Designing a minibinder for a nucleotidyltransferase domain-containing protein

The target is a nucleotidyltransferase domain-containing protein from the Bacteroidota/Chlorobiota group.

Target sequence: MDQAAVLEIVHRYAEAIREKFEFNRLFLFGSYAKGSFHEDSDIDIAVVFSDFDNALYMQWELMRLRRDLDIRIEPHPFRERDFEVSNPLVHEILQSGLEIKAEKVQH

Starting binder: MSYRDLVRLAAAAIRIIRNGQATPAQTIQFFIDIGDDESLKRRLRRAKKRYEGDTEKQAKVVAGLAAMVRRQQRELRAAQ

The predicted pose of the binder on its target:
């Protein structure tokens, strides 16, 4: 599967999330962002929210939203206040991740 | 939710606890609340009661959740 196909899946996932939740930023990271993936690799997606009450329920909701798209999606919710480079995972996301911007359809 | 999804969620829960975003007790209760498998729910309710106030034992229950889910899946397949 090439990067263009993965990015299409990630854009559709972002749209599915947006229908239910407001989020600030979304990144593809990990092996698919770095080009080091294989057949069984997770599609690691970071989703940054202003806040949320319970990380377990947010994780569960994000996993439910992948159901009609791709089961390889592994969501990682973050609160904005926790999305800082002092967290090694956030450093990786900002260093080598691909930020997904909302697609603009102009007519 | 499928057993595969529950296994993935159990792995994510370990990360969430490690990052300080949930406690082991909250996690056990969460899996009780979302579960559809009554046998798994009963096992988790017993663990919650047995290890009330014992964060270390509760963390071990969470660490073993993926294995517990896989075992239940195998038992159901064997019974069919």
């Amino acid at each position: 599967m090439d990067q263009a196909a993965v990015l299409e899946i990630v854009h559709r996932y972002a749209e599915a999330i947006r229908e239910k939740f407001e989020f600030n930023r979304l990144f593809l990271f990990g092996s698919y962002a770095k080009g080091s993936f294989h057949e069984d690799s997770d599609i690691d997606i970071a989703v940054v929210f202003s806040d949320f009450d319970n990380a377990l329920y947010m994780q569960w909701e994000l996993m439910r939203l992948r159901r009609d798209l791709d089961i390889r999606i592994e969501p990682h919710p973050f609160r904005e206040r926790d999305f800082e480079v002092s967290n090694p995972l956030v450093h990786e996301i900002l260093q080598s991740g691909l930020e997904i911007k909302a697609e603009k359809v102009q007519h | 939710m499928s057993y595969r999804d529950l296994v993935r969620l159990a792995a994510a829960a370990i990360r969430i606890i490690r990052n300080g975003q949930a406690t082991p007790a909250q996690t056990i209760q969460f899996f009780i609340d979302i579960g559809d498998d009554e046998s798994l729910k009963r096992r988790l309710r017993r663990a919650k009661k047995r290890y009330e106030g014992d964060t270390e034992k509760q963390a071990k229950v969470v660490a073993g959740l993926a294995a517990m889910v896989r075992r239940q899946q195998r038992e159901l397949r064997a019974a069919q």

Every structure and outcome here is a prediction, and none rests on measurement.

1. The first round tries M1F+L9Y+I34M. Binder M1 and I34 touch target W60, while L9 lies against target Q59, W60 and M63. Against the starting design, the first reference, predicted binding favors the reference. The new residues keep those partners, Y9 adds a hydrogen bond to the target's L56 backbone, and M34 reaches target Y57. Binder Q21 leaves target A55, but the contacts offer no clear explanation for the decline.

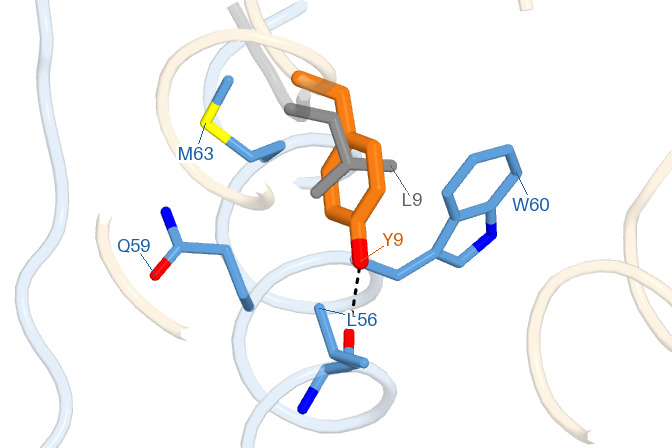
L9Y beside target L56, Q59, W60 and M63, with the old side chain gray, the new one orange and target residues blue. Dashes in these pictures mark polar contacts in a single prediction; some don't hold up in repeat predictions, and the text doesn't count them.

2. L9H alone replaces the leucine that meets target Q59, W60 and M63. In silico, affinity falls far below that of the reference. No reliable binding arrangement emerges. A polar ring is probably a poor substitute for leucine against the greasy tryptophan and methionine.

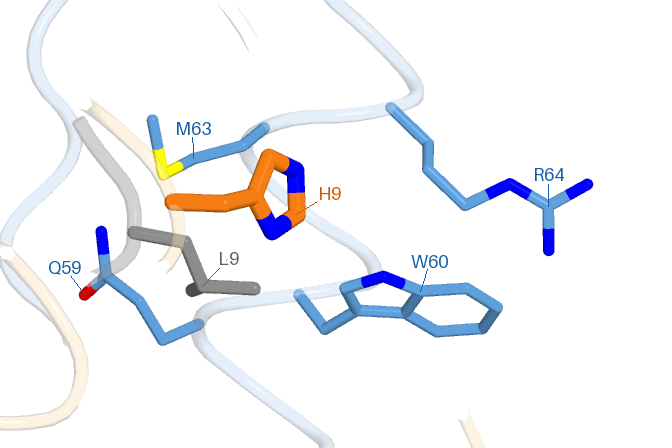
L9H with target Q59, W60, M63 and R64.

3. I16W+F30Y alters two binder residues flanking target L56: I16 also touches target A55 and Q59, and F30 touches target Y57 and W60. Should the pair be adopted, the target is expected to be held much more weakly. The complex cannot be modelled with confidence. Tryptophan's bulk or tyrosine's hydroxyl may disturb a snug fit.

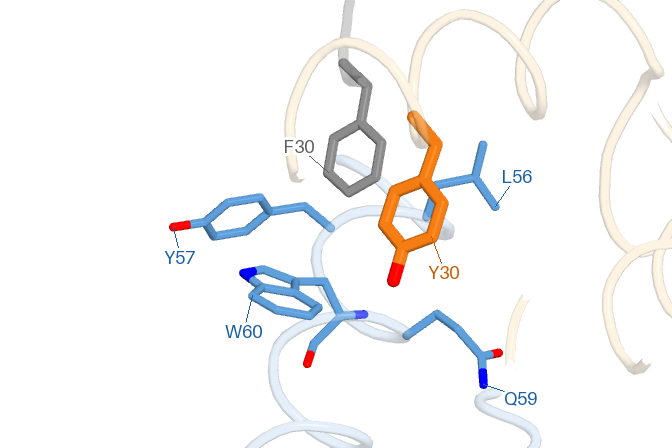
F30Y with target L56, Y57, Q59 and W60.

4. A12N+I34L changes binder A12, which rests on target Q59, and I34, which rests on target W60. The pair probably impairs binding severely, according to the prediction. The binder's placement becomes uncertain. Asparagine may crowd a space suited to alanine, although leucine's different branching could also matter.

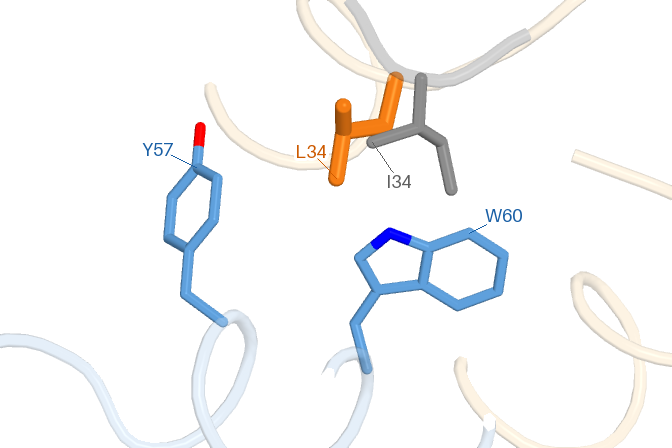
I34L with target Y57 and W60.

5. Q21K+F30H+I34V replaces the binder's Q21, next to target A55, along with F30 and I34, which together cover target L56, Y57 and W60. As modelled, this is a large loss for binding. No convincing complex forms. Histidine and valine both offer less nonpolar surface, a plausible cause that cannot be separated from the added lysine.

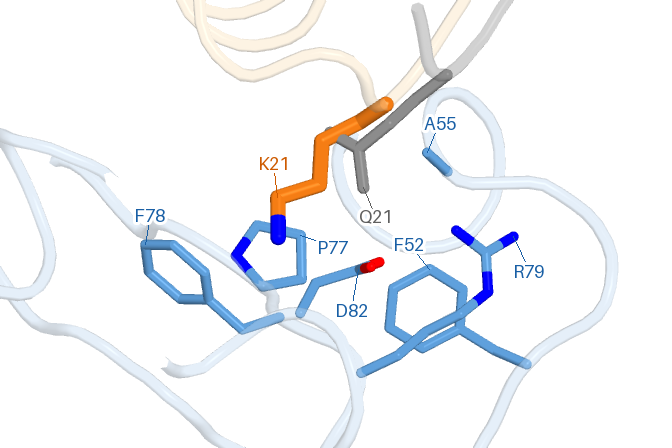
Q21K with target F52, A55, P77, F78, R79 and D82.

6. L9K+I16V changes the binder leucine over target Q59, W60 and M63 and the isoleucine over target A55, L56 and Q59. After these swaps, the binder is predicted to hold on far more loosely than the reference, and its position is unresolved. A charge at position 9 probably suits this oily patch badly, and the shorter valine may add to the loss.

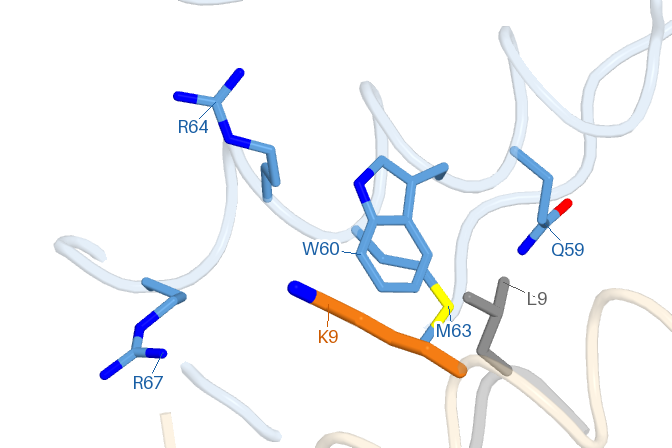
L9K with target Q59, W60, M63, R64 and R67.

7. R4Y+T27Y replaces binder R4, which only grazes target I71, and T27, which leans on target L56. In computed binding, the advantage goes heavily to the reference. Without a dependable structure the cause is unclear, though a tyrosine ring may not fit where the small threonine sits.

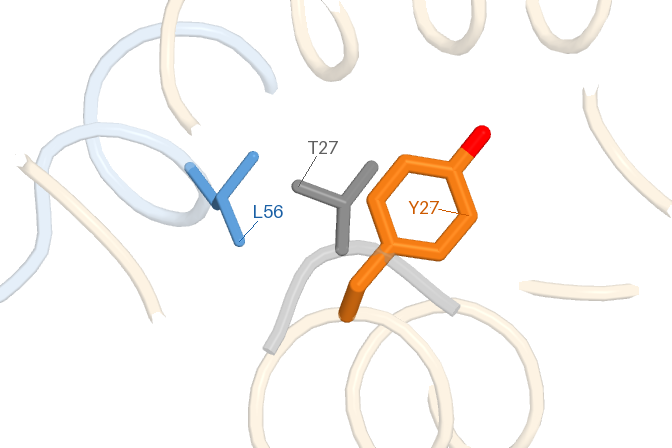
T27Y with target L56.

8. M1K+R8Y+R15L changes binder M1, beside target W60, and two arginines. Binder R8 forms salt bridges with target D42 and E74 and hydrogen bonds to the target backbone at I71 and I73, despite the nearby positive charge of target R66. Binder R15 also pairs with target E74. In silico, affinity declines steeply relative to the reference. No trustworthy arrangement is found, plausibly because the target's acidic patch loses both partners.

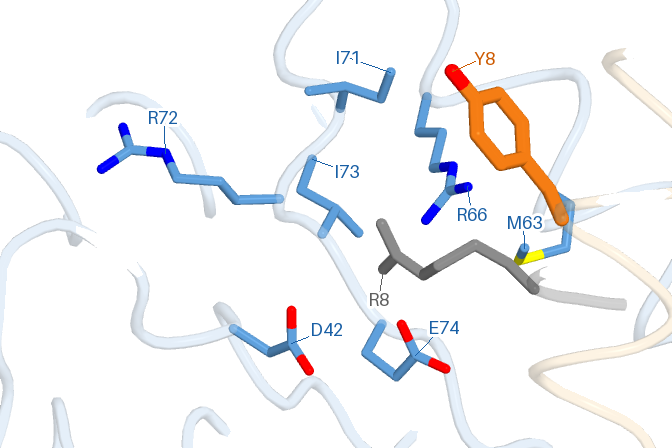
R8Y with target D42, M63, R66, I71, R72, I73 and E74.

9. D5E lengthens by one carbon the binder acid that pairs with target R66. Should it be adopted, the target is predicted to be held more tightly. The salt bridge moves to target R67, which the longer side chain may reach with better geometry. This variant becomes the reference.

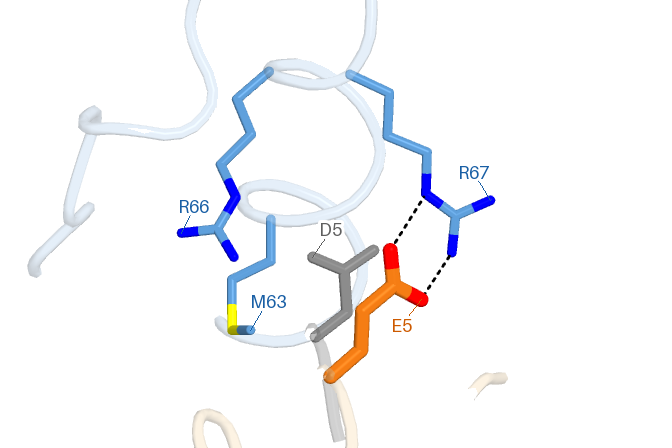
D5E with target M63, R66 and R67.

10. R8L+I16F replaces the binder arginine linked to target D42, E74 and the I71 backbone, and the isoleucine against target A55, L56 and Q59. In the model, the pair probably impairs binding, and it is set aside. F16 keeps the same neighbors, while L8 touches only target M63, and binder R15 also loses its bridge to target E74. A new greasy contact seems not to repay the missing charge pairs, though F16 may share the blame.

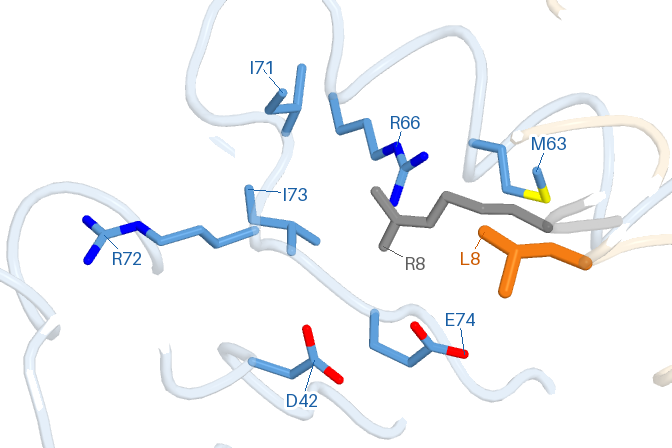
R8L with target D42, M63, R66, I71, R72, I73 and E74.

11. E5I+F30D exchanges the binder's partner for target R67 and its ring against target L56, Y57 and W60. The way the prediction reads, this is a gain for binding, and the variant becomes the reference. The binder shifts: I5 meets target W60, and D30 sits by target N54 and L56, with hydrogen bonds involving backbone atoms at target N54 and A55. Binder N19 reaches target N87 and L89, and Q21 reaches target F78, while R8 gives up target I71 and E74. The benefit apparently comes from a different fit as a whole.

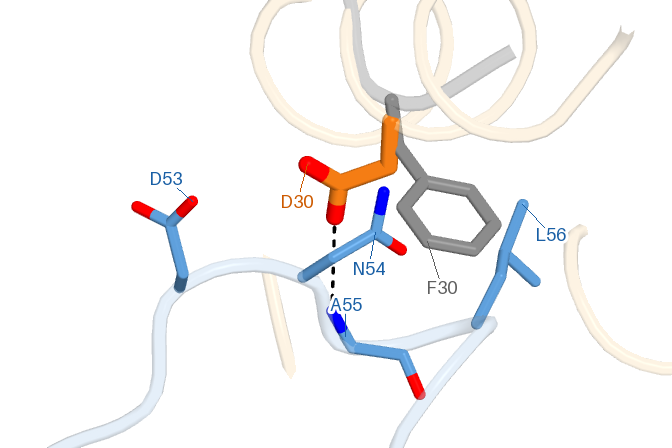
F30D with target D53, N54, A55 and L56, the old binder laid onto the new pose.

12. D30F replaces the binder aspartate beside target N54, A55 and L56, leaving I5 in place. After this swap, the modelled binder holds on much more loosely than the reference. It shifts again, and F30 regains target L56, Y57 and W60, but binder I5 loses target W60 and N19 loses target N87 and L89. Isoleucine at position 5 thus seems useful only in the arrangement that D30 supports.

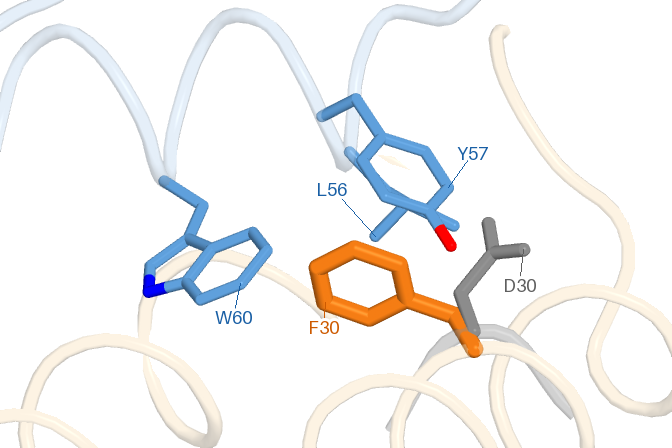
D30F with target L56, Y57 and W60, the old binder laid onto the new pose.

13. R42A+K48L+A59S changes residues in the binder's third and fourth helices, none in lasting contact with the target. Against the reference, predicted binding is roughly a tie. The replacements also stay clear of the target, which probably explains the indifference, and they are not kept.

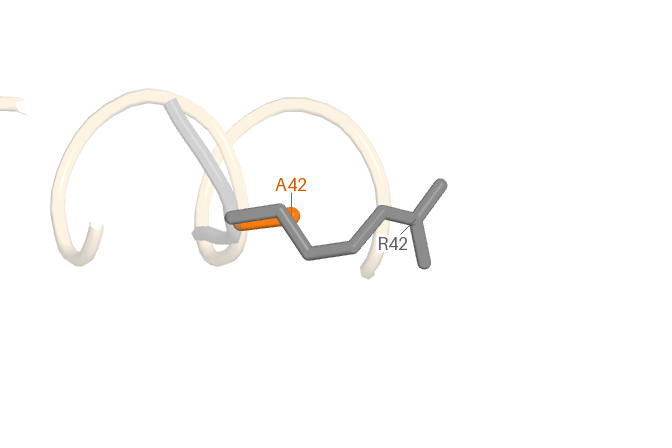
R42A, with no target residue near enough to be drawn.

14. I5E+Q21M+D30F changes binder I5, on target W60; Q21, which touches target H76 and F78 and hydrogen bonds to the P77 backbone; and D30, by target N54, A55 and L56. In silico, affinity improves, making this the reference. The binder shifts, E5 and F30 resume their earlier contacts, and R8 recovers target E74 and the backbone at I71 and I73. M21 settles against target P77, F78 and D82. Only Q21M separates this design from that of round 9, so the advance over that design is likely due to methionine's flexible, nonpolar chain covering the proline and phenylalanine.

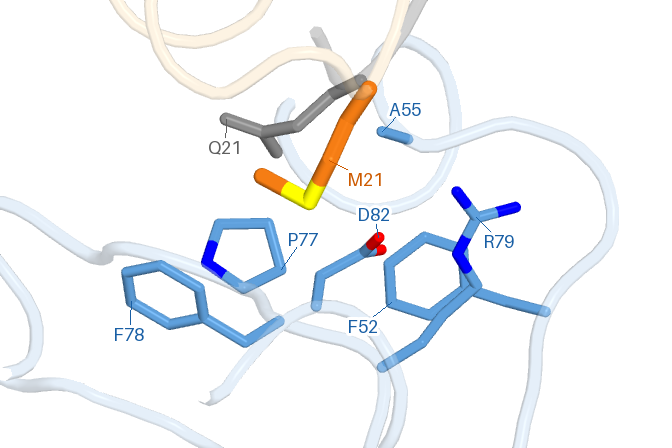
Q21M with target F52, A55, P77, F78, R79 and D82, the old binder laid onto the new pose.

15. I34D puts an acid in place of the binder isoleucine against target Y57 and W60. Should it be adopted, the target is expected to be held more weakly, so the reference stands. D34 hardly reaches target W60, and binder A22 parts from target L56. A short, charged side chain presumably makes a poor cover for aromatic rings.

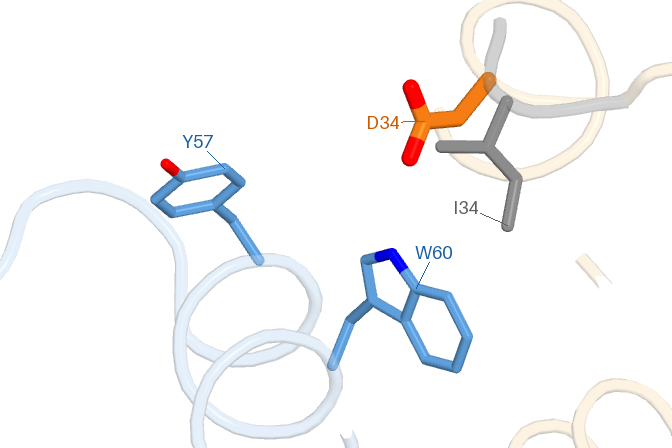
I34D with target Y57 and W60.

16. R15W+T27V+F30V changes binder R15, which pairs with target E74 and touches H76; T27, on target L56; and F30, across target L56, Y57 and W60. By the prediction, the trio probably impairs binding greatly. W15 turns to target L89, V27 stays on target L56, and V30 falls short of target W60. Losing both a salt bridge and an aromatic contact could account for the drop.

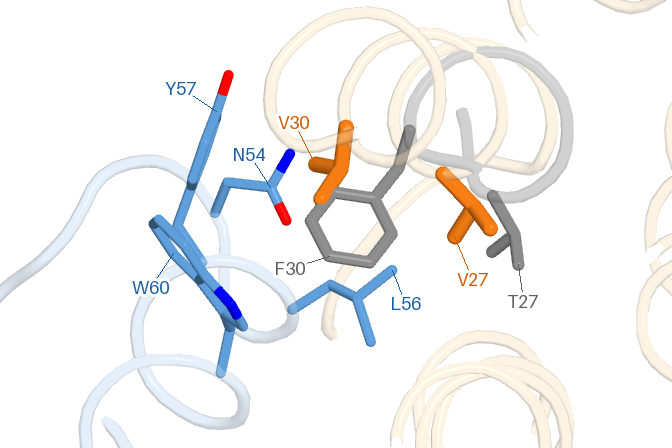
F30V and T27V with target N54, L56, Y57 and W60.

The best design overall comes from round 14. It differs from the start by D5E+Q21M, has a confidently modelled interface, and is predicted to bind far better.

Final binder: MSYRELVRLAAAAIRIIRNGMATPAQTIQFFIDIGDDESLKRRLRRAKKRYEGDTEKQAKVVAGLAAMVRRQQRELRAAQ

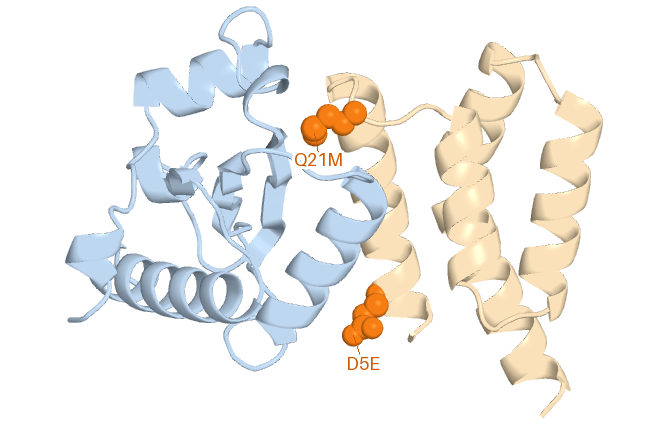
The whole final complex, with the target pale blue, the binder pale orange and side chains that differ from the start as orange spheres.

The predictions favor nonpolar cover for the target helix bearing L56, Y57, W60 and M63, supplied by binder L9, I16, F30 and I34, with the small A12 and T27 alongside. Around this core they favor glutamate at binder position 5 for target R67, arginines at 8 and 15 for target E74, and methionine at 21 for target P77 and F78. They argue against polar or charged residues at binder position 9 and an acid at 34. Removing the arginines or enlarging positions 12, 16 or 27 also looks risky, though these swaps are tested only in combinations. Aspartate at binder position 30 is favored in a shifted fit with I5, so positions 5 and 30 are best chosen together.